Student: The target is a putative quinol monooxygenase from Sphingobium: MIARHYIIHARQGEEKSVKAGLVELVELARSTPGCRGIDLLHDLDNGCRFFFLETWESVEAHKSAVNPDASALLARLIPLFDGRPEAAYCGKVSTA

The starting binder is an antibody Fv: VH: EVQLLESGGGLVQPGGSLRLSCAASGFTYETFIDSWVRQAPGKGLEWVSAILTVFYLTYYADSVKGRFTISRDNSKNTLYLQMNSLRAEDTAVYYCAKSDNYIVYWGQGTLVTVSS VL: DIQMTQSPSSLSASVGDRVTITCRASQSIRDFLNWYQQKPGKAPKLLIYAASSLESGVPSRFSGSGSGTDFTLTISSLQPEDFATYYCQQYFLGPPTTFGQGTKVEIK

Predicted complex (target, then binder):
């Protein structure tokens, strides 16, 4: 089990549209083979910033994932983002 | 200074293959949308393909779907276009374009000529 | 597909003239439109993004306006270096994007 962690910034004025699009993306993408769950979080201090937190069976499962409906939706959201999302592959280190 | 340098163009027969490369230098960050755009002689610009670097997602114009493959080598900071089953209508100057935060950087182009 | 239609296809103008080029989208693209300049043998250069935002280093004689389906690039006082071909590009649906067919601005 690994995490794919995205930090996404909406362009100023597009916060509601990006939020709505990301909510829809969670619904389309969560059933992708190899995906174990998706959490969408909204930064309470920065209304343009969102955390899109995916759990996958493996890095390979994420890189090879196929979901045409999710990919098409993501393409339409790209113009609403303020630059490239930050991203990482993460392993769990500790749970309290 | 940001620089993009295309290579791999040339003369090829119909049905042949070429691999284009776009070497990037001077970037202090990974770009978001990497693209190939072509221009047939005396014609306008035509988008060919794109890759969303962070998402590992690829997109193609209908005219090239199934024949062309876009890819990246992150260790070499190089964008590729594998072109198979080439046709005369693929004759064009091929530009790589890289964008980040609405800034678009272009290479100088590489000429592909598909002729018997 | 979103089709982009530029008008005119070409025009002749003198140094100092005000030049107007239009671009029309087949459906609303909001303000997701770029303008490019291309000189012979050179790669395109971004002039305007988001319909009206001037790219860094571009002279202020260039301006863009419009939203929805109708867009305009204006050169307020044409300079010798402005004789080129101009393209609009929509990116409303992300990839794929589409370009207008171009407008060639020639010396009169």

How does it sit on the target?

Tutor: Every structure and effect on binding here is a computed estimate, plausible but unmeasured. Numbering is sequential along each chain; residues marked heavy or light are the binder's, and all others the target's.

Heavy Phe32 lies against target Ile78, Phe81, Gly83, Arg84 and Pro85, while heavy Phe55 meets Tyr6, Leu74 and Pro85. Heavy Tyr56, Leu57 and Tyr59 reach helical residues from His62 to Ala75. Light Phe32 and Tyr91 cover target Pro79, and light Arg30 forms a salt bridge with target Glu14. Each design is compared with the incumbent, the best so far.

Student: True or false: heavy F55V strengthens binding.

Tutor: False; predicted binding gets much weaker. Valine still touches target Tyr6 and Leu74 but loses Pro85, and heavy Phe32 loses Gly83. A new backbone hydrogen bond from light Gly94 to Ala75 does not compensate. Valine is probably too short to fill this hydrophobic patch.

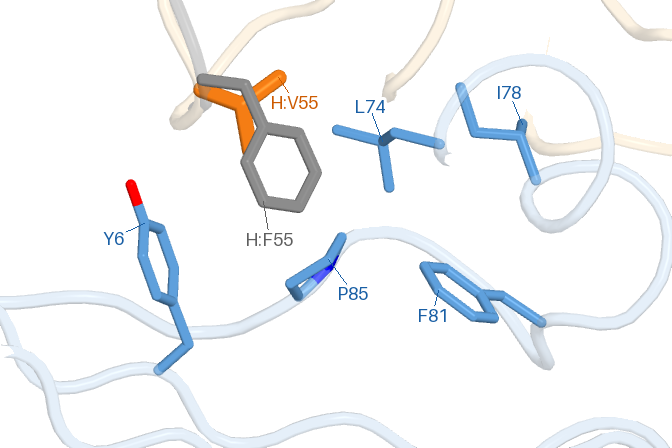
Heavy F55V beside target Tyr6, Leu74 and Pro85, with the old side chain gray, the new one orange and target residues blue. The close-ups each come from a single predicted structure, whose polar contacts are dashed; the description keeps to bonds found in a majority of the models.

Student: Should light Y91V go into the affinity-maturation round?

Tutor: No; it is predicted to undermine binding. Tyrosine rests against target Pro79, which valine only grazes, and heavy Tyr56 loses His62. Aromatic rings pair well with proline, which may matter in this incumbent.

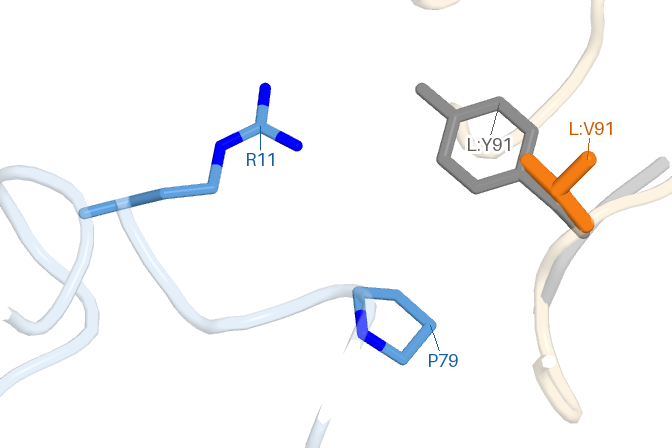
Light Y91V with target Arg11 and Pro79.

Student: Assuming the light Y91S design were built, would it beat the incumbent?

Tutor: Probably not; it is expected to fall short. Serine also scarcely reaches target Pro79. In addition, heavy Asn101 leaves Gly83, and heavy Tyr102 loses its hydrogen bond and packing with Arg11. The missing ring may help position that heavy loop.

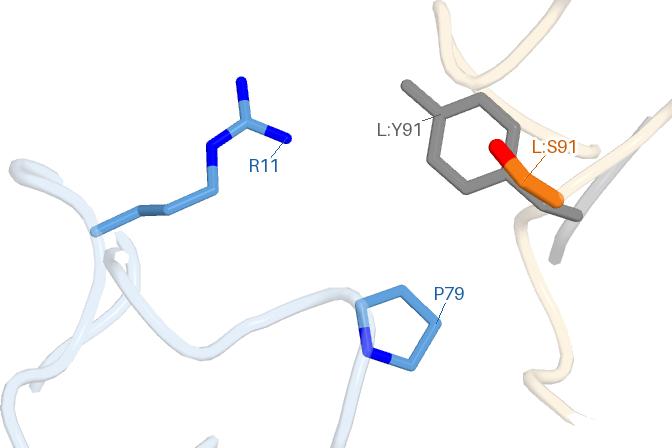
Light Y91S with target Arg11 and Pro79.

Student: Would you expect heavy Y56Q, L57F and D100E with light L93S to help engagement?

Tutor: No, they are predicted to hinder it greatly. Heavy Gln56 trades packing against target His62 and Lys63 for a hydrogen bond to the Lys63 backbone. Heavy Phe57 adds Pro68, heavy Glu100 settles against Arg84, and light Ser93 keeps Arg76. But the binder shifts, pulling heavy Phe32 off Gly83 and Arg84, and heavy Leu52 off Ile78. That disruption may outweigh the local gains.

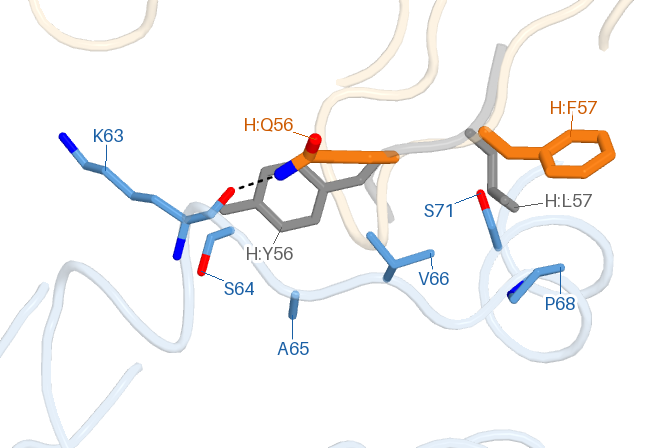
Heavy Y56Q and L57F near target Lys63, Pro68 and Ser71, with the old binder overlaid on the new pose.

Student: Does combining heavy F55M, Y56D and Y59L raise, lower or preserve binding?

Tutor: It lowers predicted binding sharply. The three original rings cover target Tyr6, His62, Lys63, Leu74, Ala75 and Pro85, and heavy Tyr59 hydrogen-bonds to the Ser71 backbone. The mutant cannot be placed reliably, so its contacts are unknown. Losing so much aromatic surface is a plausible cause.

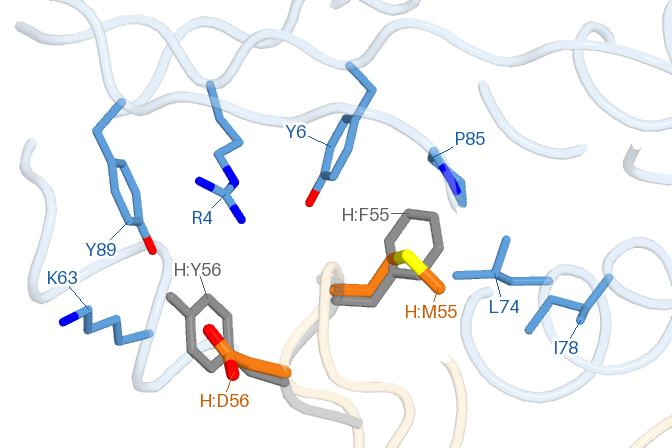
Heavy F55M and Y56D with target Tyr6, Lys63, Leu74 and Pro85.

Student: If the binder carried heavy F55I and L57V with light R30Y and L93W, would binding get stronger?

Tutor: No, it is expected to weaken greatly. Light Tyr30 lacks the charge that pairs with target Glu14, while the other mutations reshape side chains facing Tyr6, Ser71 and Arg76. No dependable pose emerges, and no single mutation can be blamed.

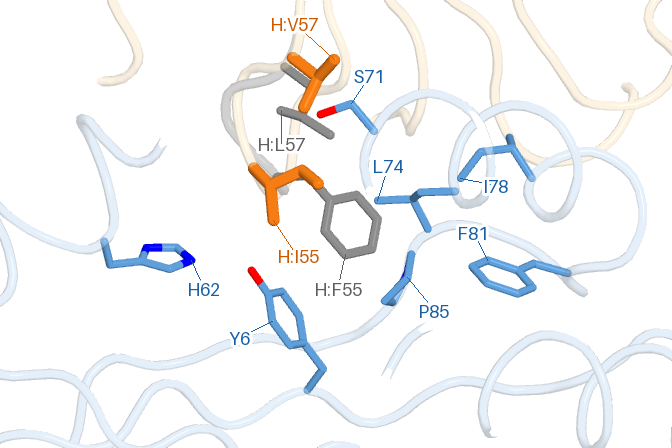
Heavy F55I and L57V overlaid on the earlier pose, near target Tyr6, Ser71 and Leu74.

Student: True or false: heavy E30D with light F32L and Y91D strengthens binding.

Tutor: False; modelled binding gets weaker. Heavy Asp30 touches target Arg84 without the former backbone hydrogen bond. Light Leu32 keeps Pro79 and Leu80, and light Asp91 keeps Pro79, though a carboxylate probably suits that nonpolar ring poorly. Heavy Tyr102 also loses its bond to Arg11, and light Asp31 comes near Glu14, where like charges may repel.

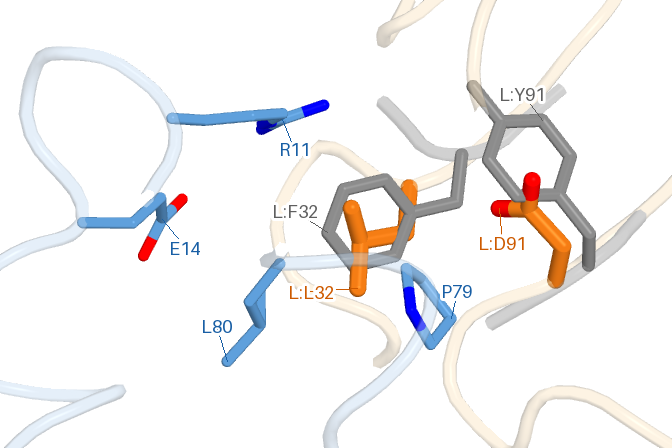
Light F32L and Y91D with target Arg11, Glu14, Pro79 and Leu80.

Student: Should heavy E30V, F32L and Y56G with light F32P go into affinity maturation?

Tutor: No; predicted binding suffers badly. These mutations remove three rings, which face the target's Ile78 to Pro85 stretch and its His62 and Lys63. Glycine and proline may also alter the loops' shapes. The binder's placement is too uncertain to describe new contacts.

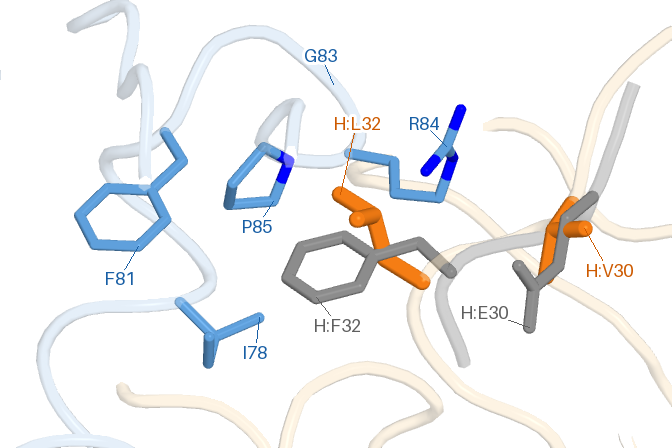
Heavy F32L and E30V overlaid on the earlier pose, near target Ile78, Phe81 and Arg84.

Student: If heavy T53E were built, would it beat the incumbent?

Tutor: Most likely, yes; predicted binding improves. Threonine hardly reaches target Arg84, whereas the longer, negatively charged glutamate forms a salt bridge with it. Heavy Asn101 moves from Gly83 to Pro79, hydrogen-bonding to its backbone. These gains apparently outweigh the lost bonds from heavy Glu30 to Arg84 and heavy Tyr102 to Arg11. This design becomes the incumbent.

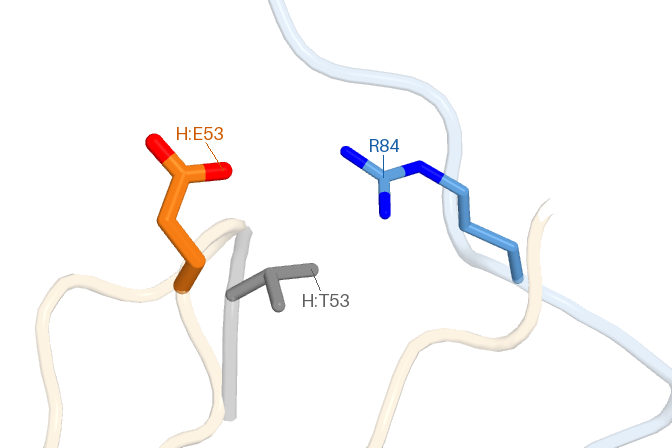
Heavy T53E with target Arg84.

Student: Would you expect heavy E30P to help engagement?

Tutor: No, modelled engagement seems unaffected. Proline lies against target Arg84, which the glutamate now only brushes, and heavy Asn101 swaps its hydrogen bond from the Pro79 backbone to that of Gly83. Some added packing elsewhere brings no clear benefit, so the incumbent stays.

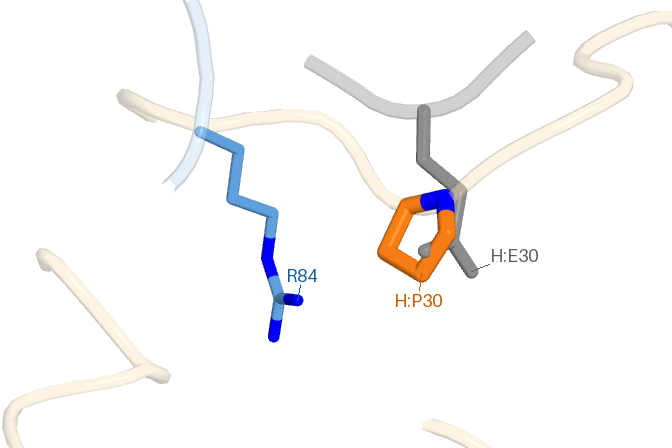
Heavy E30P with target Arg84.

Student: On this incumbent, does light Y91S raise, lower or preserve binding?

Tutor: It preserves predicted binding and is not adopted. Contact with target Pro79 fades again, but light Gly94 gains a backbone hydrogen bond with Ala75, and light Pro95 touches Ala75 too. The Gly83 and Arg11 contacts this mutation costs the starting design are already absent, which may also explain the difference. A mutation's effect can depend on its background.

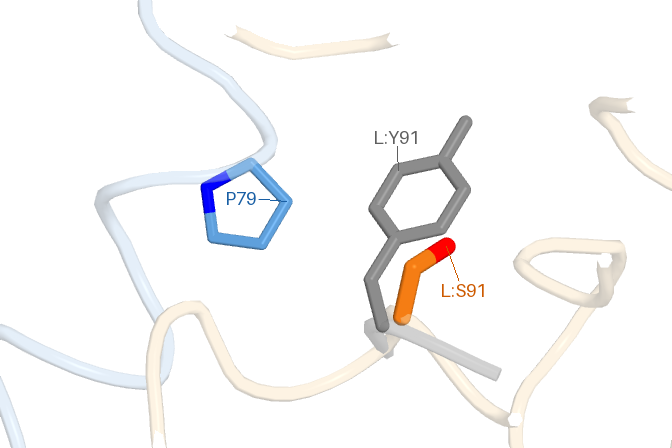
Light Y91S with target Pro79.

Student: If the binder carried heavy N101K and Y102N with light F92A, would binding get stronger?

Tutor: Yes, it is predicted to strengthen. Heavy Lys101 leaves target Pro79 for Asp82 and Gly83, bringing positive charge toward an acid. Heavy Asn102 hydrogen-bonds to Arg11, where the tyrosine has no lasting contact, and heavy Asp100 gains a bond to the Arg84 backbone. Light position 92 only skims Arg76 and Pro79 either way. A better fit to this target loop is plausible, though no mutation is isolated. All three carry forward.

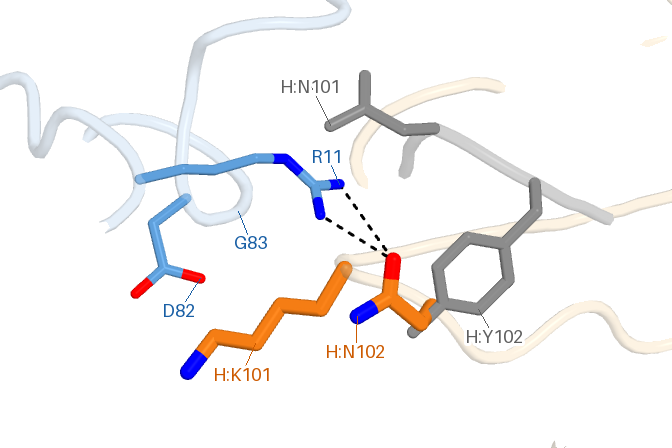
Heavy N101K and Y102N near target Arg11, Asp82 and Gly83, with the old binder overlaid on the new pose.

Student: True or false: heavy Y29K, E30P and L57V with light P96K strengthens binding.

Tutor: True, computed binding improves. The mutated residues explain little: heavy position 29 still has no stable contact, heavy Pro30 keeps target Arg84, heavy Val57 loosens from Ser71, and light Lys96 just grazes Ala75. The benefit may be indirect, since heavy Leu52 gains Leu74, heavy Val54 gains a backbone hydrogen bond to Tyr6, and heavy Tyr59 closes on Ser71. All four join the incumbent.

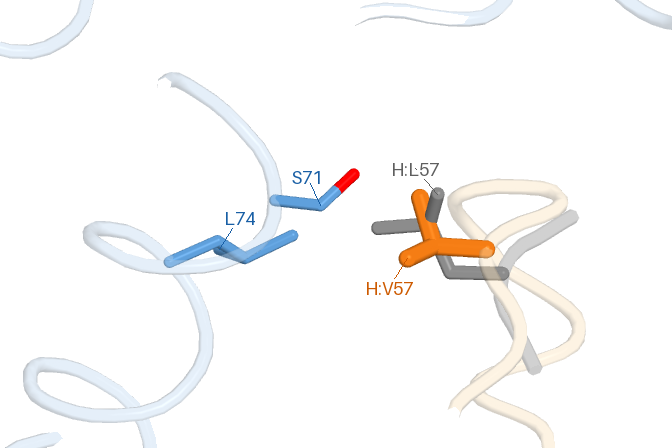
Heavy L57V with target Ser71 and Leu74.

Student: Should heavy P30W, V54Y and F55Y with light G94F go into affinity maturation?

Tutor: No; they are predicted to undermine binding severely. The binder shifts, with heavy Trp30 taking over target Tyr6 and Pro85 and heavy Tyr55 moving toward Ala65 and Ala70. Heavy Tyr54 bonds to target Glu54 but loses the backbone bonds to Arg4 and Tyr6. Light Phe94 trades its backbone bond with Ala75 for packing. The added bulk probably prevents the original fit.

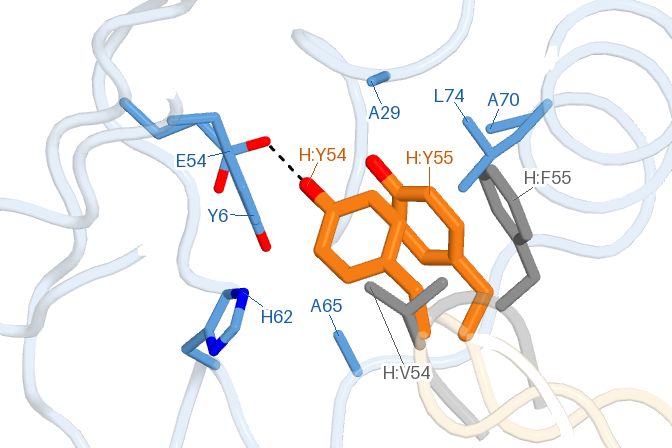
Heavy F55Y and V54Y near target Tyr6, Glu54, His62 and Ala65, with the old binder overlaid on the new pose.

Student: Assuming heavy Y59D with light L93Q and K96I were built, would it beat the incumbent?

Tutor: Probably not; its predicted binding falls short. Heavy Asp59 loses the tyrosine's hydrogen bond to target Ser71 and its packing on Ser71 and Ala75. Light Gln93 gives up Arg76, and light Ile96 makes no persistent contact. Together they seem to loosen the hold on this helix.

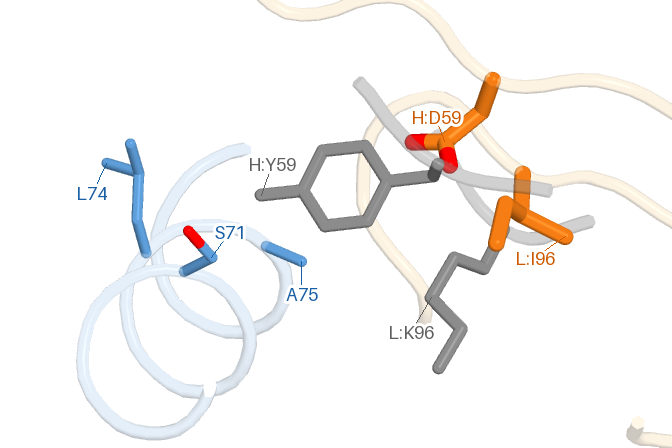
Heavy Y59D and light K96I with target Ser71, Leu74 and Ala75.

Student: Would you expect heavy E53S and Y56L with light L93F and P95I to help?

Tutor: No, they are expected to hinder engagement greatly. Heavy Ser53 cannot form the salt bridge with target Arg84, and heavy Leu56 only brushes His62, Lys63 and Tyr89, which tyrosine covers. Light Phe93 loses Arg76, and light Ile95 keeps Ile78 but loses Ala75. Lost charge pairing and lost packing probably both contribute.

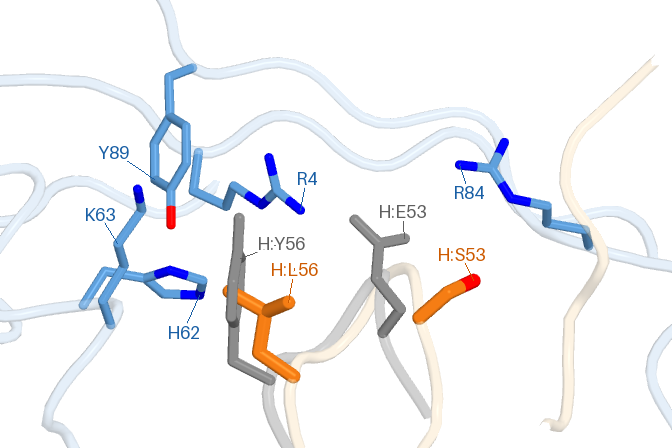
Heavy Y56L and E53S with target His62, Lys63, Arg84 and Tyr89.

Student: Does heavy I33M raise, lower or preserve binding?

Tutor: It preserves it, by prediction. Methionine touches target Ile78 more lightly than isoleucine, heavy Leu52 loses Leu74, and heavy Val54 loses packing on Tyr6. The contacts do not explain why this costs so little. The incumbent stays.

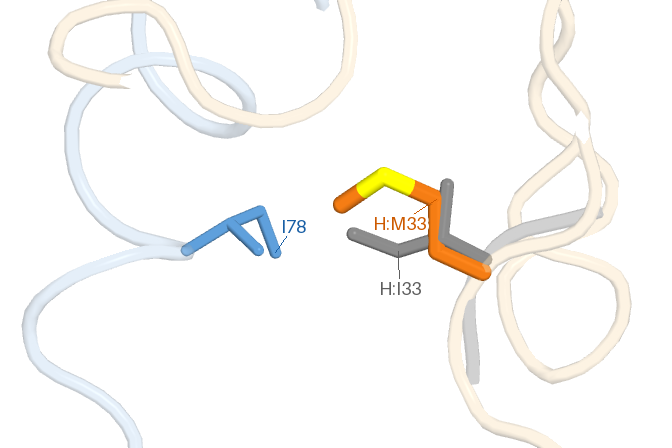
Heavy I33M with target Ile78.

Student: Which design is best overall?

Tutor: The one carrying heavy Y29K, E30P, T53E, L57V, N101K and Y102N with light F92A and P96K. It has a confidently modelled interface and is predicted to bind far better than the start: VH: EVQLLESGGGLVQPGGSLRLSCAASGFTKPTFIDSWVRQAPGKGLEWVSAILEVFYVTYYADSVKGRFTISRDNSKNTLYLQMNSLRAEDTAVYYCAKSDKNIVYWGQGTLVTVSS VL: DIQMTQSPSSLSASVGDRVTITCRASQSIRDFLNWYQQKPGKAPKLLIYAASSLESGVPSRFSGSGSGTDFTLTISSLQPEDFATYYCQQYALGPKTTFGQGTKVEIK

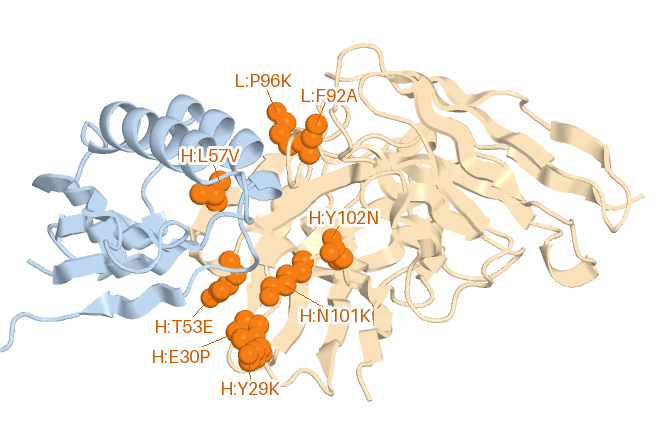
The final complex, with the target pale blue, the binder pale orange and side chains that differ from the start as orange spheres.

Student: What does this target want from a binder?

Tutor: The predictions favor a hydrophobic center with matched charges around it. Heavy Phe32 and Phe55 cover the patch formed by target Tyr6, Leu74, Ile78, Phe81 and Pro85. Tyrosines at heavy 56 and 59 hold the helices, while light Phe32, Leu93 and Pro95 cover the target from Ala75 to Leu80. Compact heavy Val54 and light Gly94 supply backbone hydrogen bonds.

An acid at heavy 53, facing target Arg84, is the only gain traced to a single mutation. Positive side chains at heavy 101 and light 30 pair with target Asp82 and Glu14, respectively. Light 91 prefers tyrosine initially but tolerates serine once heavy Glu53 is present, and heavy 30 and 33 allow some variation.

The predictions disfavor shrinking heavy Phe55 to valine. From combined mutations, they also argue against stripping several interface rings, crowding heavy 54 and light 94 with large ones, or gaining local contacts at the cost of moving the whole binder.